# Dressing the Phe73 Loop of FimC: A Workshop on One Antibody Interface

## The Phe73 loop and its surroundings

The most distinctive residue of this site is a phenylalanine on a loop of the chaperone protein FimC from the Klebsiella/Raoultella group, with an aspartate just before it and two glycines just after. FimC helps assemble bacterial pili. The binder is an antibody Fv, made of a VH and a VL domain.

Target, FimC (possibly one domain of it): MHGDPESAWQQLKFKQAAHRLTVHNPTPYFVSFFTVAVGGKEITEPGMVGPFADKTWPAEGSGTVKWRAINDFGGITDYAQQ

Starting design, VH and VL: VH: EVQLQESGPSLVKPSQTLSLTCSVTGDSAGGYAWSWIRKFPGNKLEYMGYILGPSSTTYHPSLKSRISITRDTSKNQYYLQLNSVTTEDTATYYCARGFVAYWGQGTSVTVSS VL: DIVLTQSPATLSVTPGDSVSLSCRASQSIYIALHWYQQKSHESPRLLIKYATHLLSGIPSRFSGSGSGTDFTLSINSVETEDFGMYFCQQAFNPVFTFGGGTKLEIK

Predicted complex (target, then binder):
Amino acid sequence: MHGDPESAWQQLKFKQAAHRLTVHNPTPYFVSFFTVAVGGKEITEPGMVGPFADKTWPAEGSGTVKWRAINDFGGITDYAQQ
Amino acid sequence: EVQLQESGPSLVKPSQTLSLTCSVTGDSAGGYAWSWIRKFPGNKLEYMGYILGPSSTTYHPSLKSRISITRDTSKNQYYLQLNSVTTEDTATYYCARGFVAYWGQGTSVTVSS
Amino acid sequence: DIVLTQSPATLSVTPGDSVSLSCRASQSIYIALHWYQQKSHESPRLLIKYATHLLSGIPSRFSGSGSGTDFTLSINSVETEDFGMYFCQQAFNPVFTFGGGTKLEIK
């Protein structure tokens, strides 16, 4: 994990509850989001999640969580899903 | 190859607003994180802040009350606004693509009456 | 703020010498440390990301090591083009900070 910060966005853990989506970042690297969607419904301005931190959003959808991150050089990653 | 060029005034009076533009060429992939950094006389560097996506920003706490970083994607330009400048804001200002990324050429700004 | 302390402030060497530059963090930043080089009248250039990952196009005589609070940039057999300023930067806290720099100069 420590030697590949560019893969930290793949290690994120999501937990869904009614009207909420929570992400946990188990890595020592912050992850900046380009998109986060749950059941096809995108989170507005998802921001970032810090090292070893949680972040919670109001979320209307349920089901598959899909996301893309902004990498260190300002580009975007492929999709990941859970 | 991505090229970044800072532009703006080289001399600003105390209490005025410093406004700088970062113009980007050669970035066909498009960047979604853009940063401003400055270098003071004496070779001290300060990471001023950055903008993610359309409008999500993070600023150095010492600058929060007077800094604004914005973008115009149609012009491929990124802007720094620093209000209420003092002589301590005299520095070379750089824009950069990403968090660690490729730096512009820098523009020297002197704050003096 | 995470404070990065670079030492020494100045290194005077002859081309061909091997050198080590130190960067120490005020708290653990794991491996979230970057190294930049800045020559006179030029913009900083990223040499190494995340303590040890040498950027494409950077000569292999540059290497980085360390984790936690102690980090080292090493230059094996300094060349004349290597003289200039070297800065470390932490990227653990999203309010990024730089070290004070080490000037590498010709003896």

Numbering runs sequentially along each chain as shown, so it may differ from standard antibody schemes. Every structure here is modelled, and whether a mutation helps, harms or leaves binding alone was judged by computation, not by experiment.

The phenylalanine is target Phe73, and its neighbors are Asp72 and Gly74. Around them lie more greasy residues (Phe30, Phe34, Phe52, Ile70, Ile76) and two acids, Glu6 and Glu45. In the starting design, VH CDR3 covers the loop: Ala101 and Tyr102 touch Phe73, Arg97 hydrogen-bonds to its backbone, and Phe99 reaches Phe30, Ser32 and Asp72. VH Tyr32 lies against Phe34, Ile70 and Ile76. On the VL side, Tyr30 meets Pro28 and Phe52, Lys49 forms a salt bridge with Glu6, and Tyr50 hydrogen-bonds to Asp72.

## VH CDR3 and CDR1 against the loop

What happens when a small residue facing Phe73 gains a negative charge, as in VH Ala101Asp? This variant is much less likely to bind, by the model, and the working design stays as it was. Alanine is a small, apolar neighbor for Phe73. Aspartate still touches that ring, but VH Tyr32 loses its contact with target Ile76. A likely reason is that a charged group suits the face of an aromatic ring poorly, all the more with target Asp72, also negative, next door.

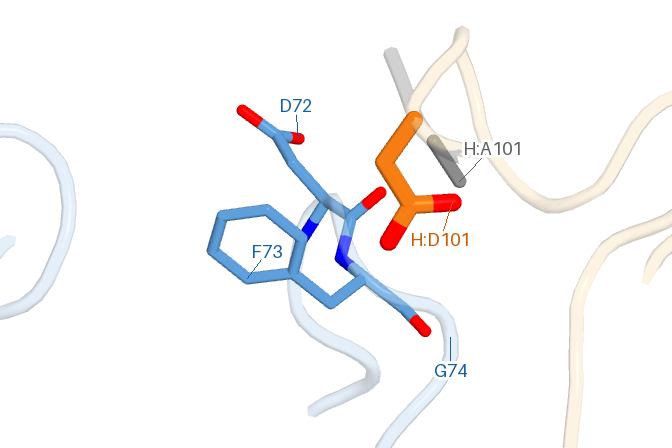
Close-up of VH Ala101Asp with target Asp72, Phe73 and Gly74; the old side chain is gray, the new one orange and the target blue. Dashes in these pictures mark polar contacts in a single prediction; the description keeps to bonds found in a majority of the models.

Can four residues change together, VH Gly31His, Tyr32Leu and Tyr102Leu with VL Phe96Leu? The variant scores level with the working design, so it is not carried forward. In CDR1, His31 now rests on Gly74 and Gly75, where glycine made only a light touch. Leu32 keeps the contacts of Tyr32 with Phe34, Ile70 and Ile76, and the backbone hydrogen bond with Gly74. VL Leu96 still meets Phe30. Against that, Leu102 lets go of Phe73, and VH Phe99 loses Asp72. Gains and losses may cancel, but the set cannot show what each mutation contributes.

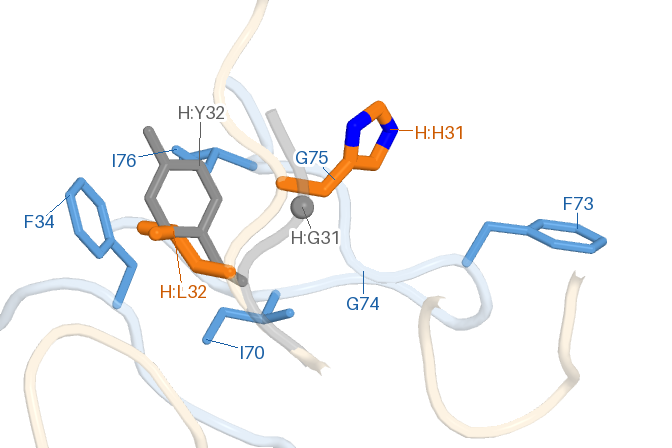
Close-up of VH Tyr32Leu and Gly31His with target Phe34, Ile70, Phe73, Gly74, Gly75 and Ile76.

Does the middle of VH CDR3 accept a proline, Phe99Pro? The predicted effect is strongly negative, and phenylalanine stays. Phe99 reaches Phe30, Ser32 and Asp72, and its backbone shares a hydrogen bond with that of Asp72. Proline keeps only a contact with Asp72. VL Pro94 moves onto Phe30, which does not make up the difference. The probable cause is the loss of a large aromatic side chain among greasy target residues, together with the backbone bond.

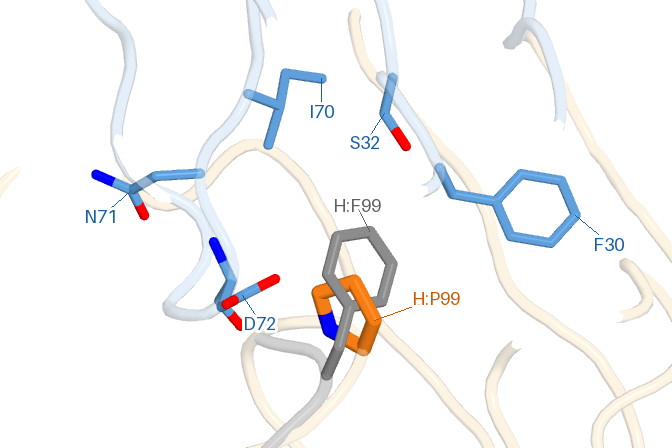
Close-up of VH Phe99Pro with target Phe30, Ser32, Ile70, Asn71 and Asp72.

## VH CDR2 and the VL framework

What does a large ring do where VH CDR2 has no side chain at all, in Gly53Phe? Predicted affinity increases, and the mutation joins the working design. Gly53 made no lasting contact with the target; Phe53 lies against target Phe34. Nearby, VH Pro54 now touches Glu45, and VH Val100 gains a backbone hydrogen bond with Asp72. In VL, Ile31 reaches Pro5 while Tyr50 gives up Tyr29. The simplest inference is that one aromatic ring covers another that was partly unattended.

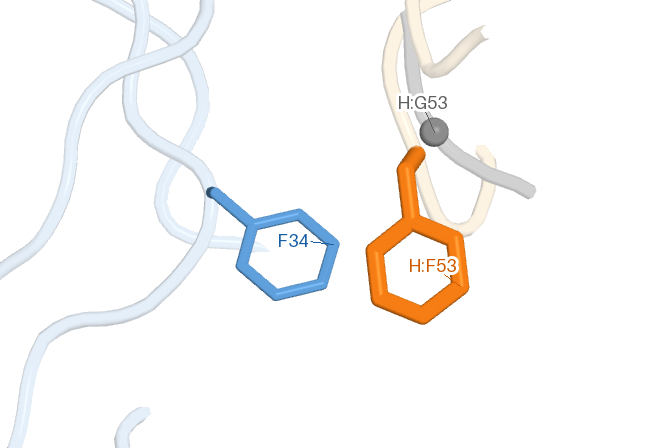
Close-up of VH Gly53Phe with target Phe34.

Is a salt bridge worth more than a greasy contact at VL position 49, where the mutation is Lys49Leu? The leucine variant is superior by the score and becomes the working design. Lys49, a framework residue, paired its positive charge with Glu6. Leu49 gives up that pairing and rests on Phe73 instead, while the recently gained backbone bond between VH Val100 and Asp72 disappears. The apolar contact with Phe73 probably repays both losses, since leucine suits an aromatic neighbor and a buried charge is costly.

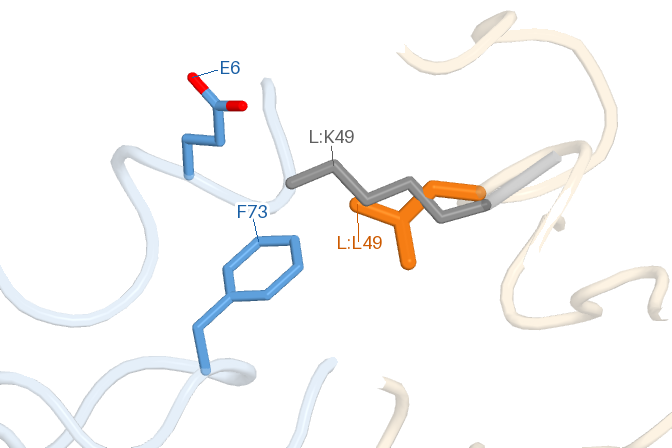
Close-up of VL Lys49Leu with target Glu6 and Phe73.

## VL CDR1 and its partners

How does the interface respond to more polar side chains in both chains, VH Gly31Arg and Val100Thr with VL Tyr30Arg and Phe92Asn? This variant scores far below the working design and is set aside. Before the change, VL Tyr30 touches His2, Pro28 and Phe52, VL Phe92 covers Pro28, Pro51 and Phe52, and VH Val100 meets Asp72 and Phe73. Afterwards the model cannot place the complex with confidence, so there are no new contacts to read. Swapping two VL aromatics for charged and polar groups is a plausible cause, but no single mutation can be blamed.

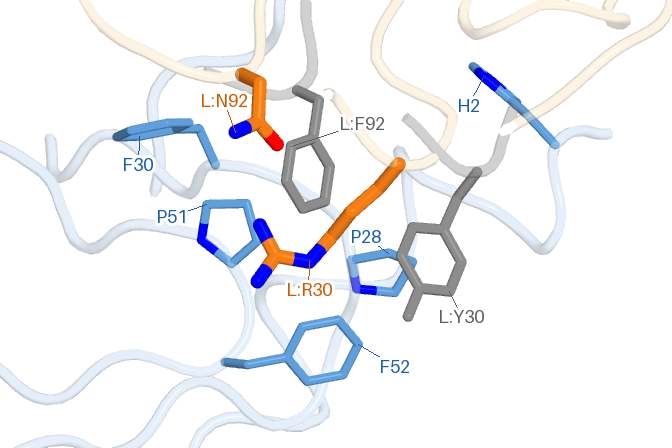
Close-up of VL Tyr30Arg and Phe92Asn with target His2, Pro28, Phe30, Pro51 and Phe52.

What do four conservative changes do as a set, VH Gly30Ser, Ser56Thr and Thr58Val with VL Ile31Leu? The predicted effect is positive, and all four enter the working design. VL Leu31 keeps Ile31's contacts with Pro5 and Tyr29, and its backbone now hydrogen-bonds to Tyr29. VL Tyr30 and Ala32 also reach Tyr29, and VL Leu49 touches Glu6. On the VH side little changes: Ser30 stays clear of the target, Thr56 grazes Gly47 as before, and Val58 just meets Met48. VH Leu52 loses Gly47, and VL Phe92 loses Phe52. Most new contacts cluster around Tyr29, but the credit belongs to the set.

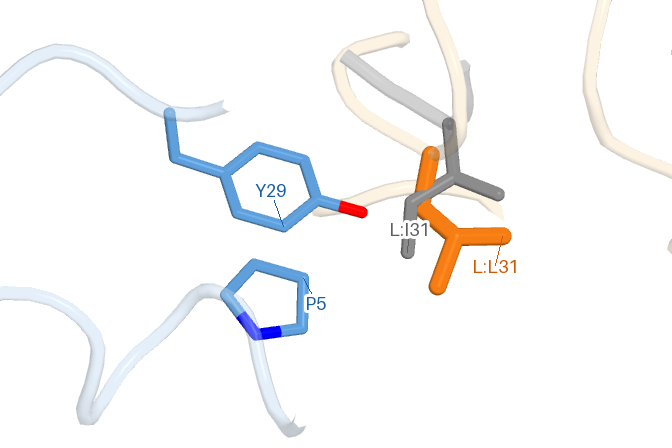
Close-up of VL Ile31Leu with target Pro5 and Tyr29.

Does VL Tyr30 need its hydroxyl, or will Tyr30Phe serve? The two score about the same, so tyrosine remains. The phenylalanine still lies against Pro28, Tyr29 and Phe52, losing only the contact with His2. By inference, the aromatic ring matters more here than the polar group at its tip.

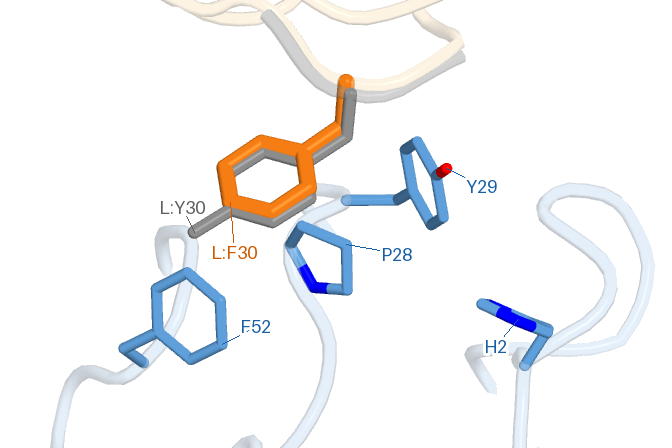
Close-up of VL Tyr30Phe with target His2, Pro28, Tyr29 and Phe52.

## The CDR3 loops and VH CDR2

Is there room for a side chain at VH Gly98, as Gly98Leu would require? By the model, the variant is much less likely to bind, and glycine stays. Leu98 makes the same light contacts with Asp72, Phe73 and Gly74 as the glycine did. The damage shows in its neighbors: Phe99 loses its backbone hydrogen bond with Asp72, Val100 loses Asp72, and Tyr102 loses Phe73. It seems that bulk at this position disturbs the loop that carries these contacts.

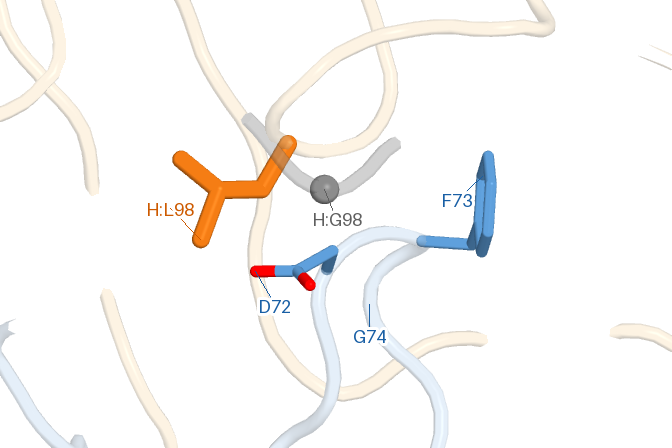
Close-up of VH Gly98Leu with target Asp72, Phe73 and Gly74.

What does a small polar group do in VL CDR3, with Ala91Ser? Its score matches that of the working design, which is left unchanged. Both side chains only skim Phe30, though VL Pro94 loses its contact with that residue. Serine is nearly as small as alanine, which may be why so little changes.

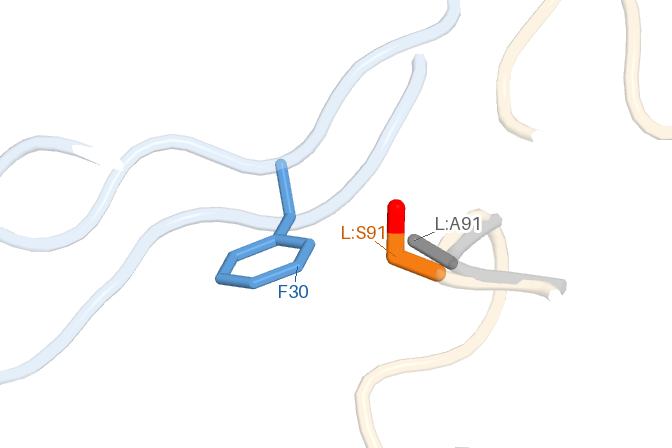
Close-up of VL Ala91Ser with target Phe30.

Does VH Tyr50, in CDR2, use its hydroxyl, or is Tyr50Phe equivalent? Predicted affinity holds steady, and the mutation is not adopted. Tyrosine and phenylalanine both rest on Met48. The ring they share appears to be enough for this apolar neighbor.

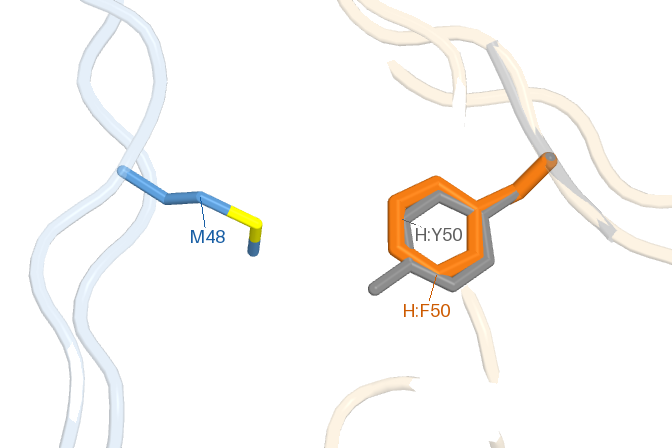
Close-up of VH Tyr50Phe with target Met48.

Can a branched aliphatic side chain stand in for the ring at VH position 99, in Phe99Ile? The variant is inferior by the score, though its drop is not among the largest, and Phe99 is retained. Isoleucine keeps the contacts with Phe30 and Asp72 and the backbone bond to Asp72. VH Val100 even gains a backbone bond there, while VL Pro94 loses Met48. The contacts alone barely explain the drop; the missing aromatic ring beside Phe30 is a reasonable suspect.

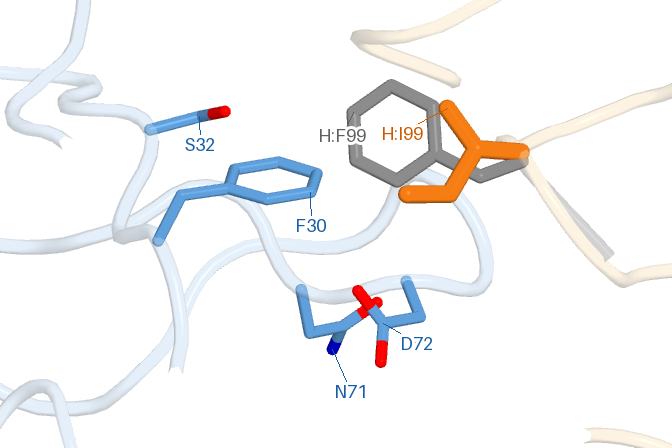
Close-up of VH Phe99Ile with target Phe30, Ser32, Asn71 and Asp72.

What follows from changing only the shape of an aliphatic residue, VH Leu52Ile? The prediction shows no real change, and leucine stays in place. Leu52 sits in CDR2 against Ser32, Met48 and Ile70, whereas Ile52 touches Gly47 instead. Such a shift might be expected to cost something, and the contacts do not explain why it doesn't.

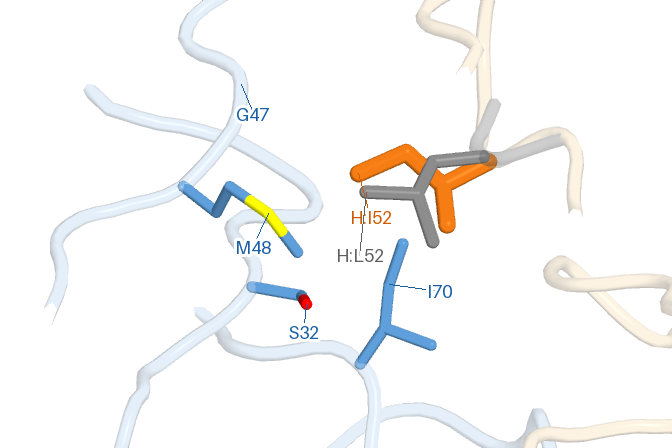
Close-up of VH Leu52Ile with target Ser32, Gly47, Met48 and Ile70.

Can a charge at VH position 53 exploit Glu45, when Phe53Arg comes with VH Val58Thr and Gly98Ile and VL Ala91Val? The variant scores far below the working design, and none of the four is kept. Arg53 does form a salt bridge with Glu45, but the contact of Phe53 with Phe34 is gone. Ile98 reaches Met48, Thr58 loses its slight touch there, and Val91 still grazes Phe30. VL Tyr50 regains Tyr29, yet VH Tyr32 loses Phe34, Ile76 and its backbone bond with Gly74. Bulk at position 98 is a likely contributor, since leucine there did harm by itself, but the set does not isolate it.

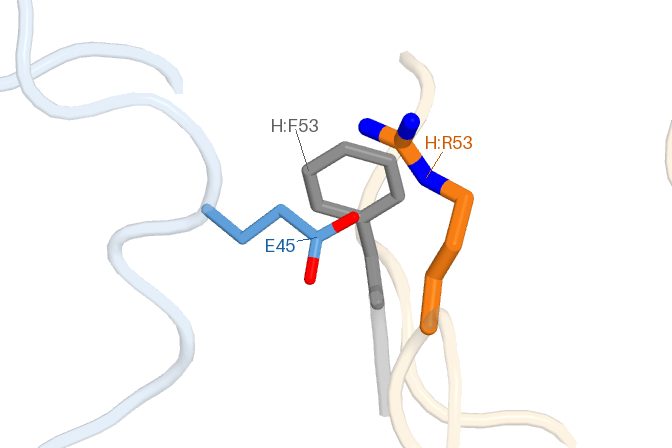
Close-up of VH Phe53Arg with target Glu45, the old binder laid onto the new pose.

## The end of VH CDR3

If a charge faces Phe73 at VH position 101, the prediction suffers; what about a neutral polar group, Ala101Ser? This variant is as likely to bind as the working design, by the model, so alanine stays. Serine touches Phe73 just as alanine does. Being small and uncharged probably lets it fit where aspartate did not.

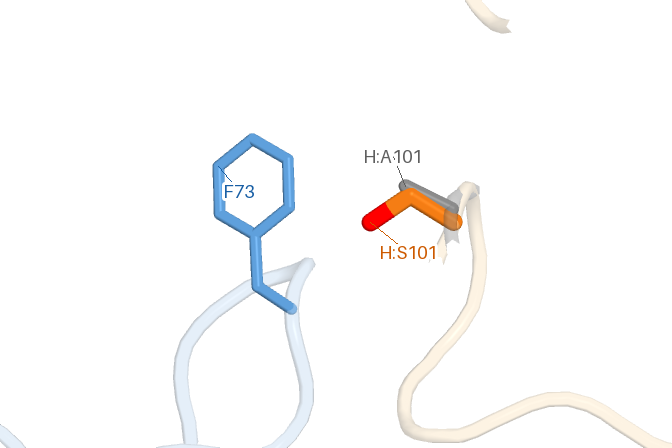
Close-up of VH Ala101Ser with target Phe73.

How much does the ring of VH Tyr102 contribute, if Tyr102Val removes it? The score is essentially unchanged, and the mutation is not carried forward. Tyr102 lies on Phe73, while Val102 makes no lasting contact with the target, and VH Leu52 also loses Met48. Perhaps the other residues around Phe73 cover it well enough to make this contact expendable.

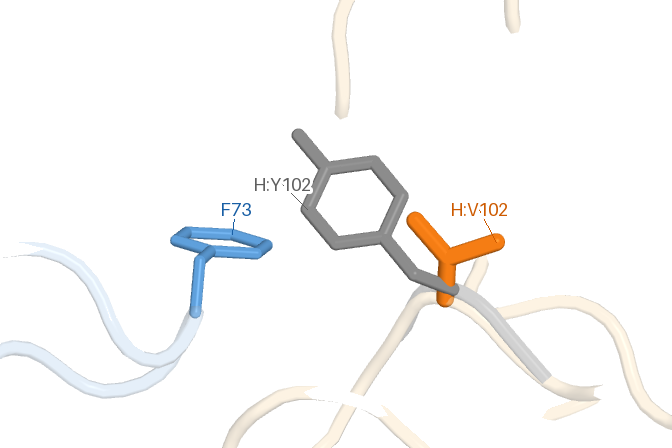
Close-up of VH Tyr102Val with target Phe73.

## The assembled interface

The best design overall carries VH Gly30Ser, Gly53Phe, Ser56Thr and Thr58Val, with VL Ile31Leu and Lys49Leu. It scores far above the starting design, and its interface is modelled with confidence.

Final design, VH and VL: VH: EVQLQESGPSLVKPSQTLSLTCSVTGDSASGYAWSWIRKFPGNKLEYMGYILFPSTTVYHPSLKSRISITRDTSKNQYYLQLNSVTTEDTATYYCARGFVAYWGQGTSVTVSS VL: DIVLTQSPATLSVTPGDSVSLSCRASQSIYLALHWYQQKSHESPRLLILYATHLLSGIPSRFSGSGSGTDFTLSINSVETEDFGMYFCQQAFNPVFTFGGGTKLEIK

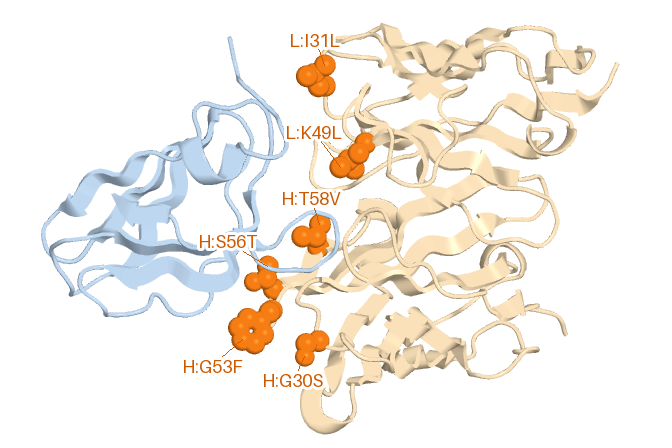
The whole final complex, with the target pale blue, the binder pale orange and the side chains that differ from the start as orange spheres.

## What this target wants from a binder

The predictions favor an apolar, largely aromatic surface around Phe73, built on a tight VH CDR3. VH position 99 wants phenylalanine: isoleucine does worse and proline much worse. Position 101 wants something small and neutral, alanine or serine, and not aspartate. Position 98 is best left as glycine; leucine alone is very harmful, and isoleucine appeared only in a failing set. Position 102 is forgiving, since valine scores the same and leucine did no net harm within a set.

In VH CDR2, phenylalanine at position 53 is favored over glycine because it covers Phe34. Arginine there found Glu45 but came in a poor combination, so its own effect is uncertain. Positions 50 and 52 tolerate close relatives of their present residues.

On the VL side, leucine at position 49 is favored over lysine, trading a salt bridge with Glu6 for contact with Phe73. Position 30 wants an aromatic ring, with or without the hydroxyl; arginine there was tried only in a set that failed. Leucine at position 31 suits Pro5 and Tyr29, though its benefit is not separated from its companions'.

VH Ser55 with Glu45, VH Arg97 with the Phe73 backbone, and VL Tyr50 with Asp72 supply polar contacts. None was mutated, so keeping them is a sensible default, not a tested lesson. The main things to avoid are a negative charge facing Phe73, bulk at VH position 98 and the loss of the ring at VH position 99.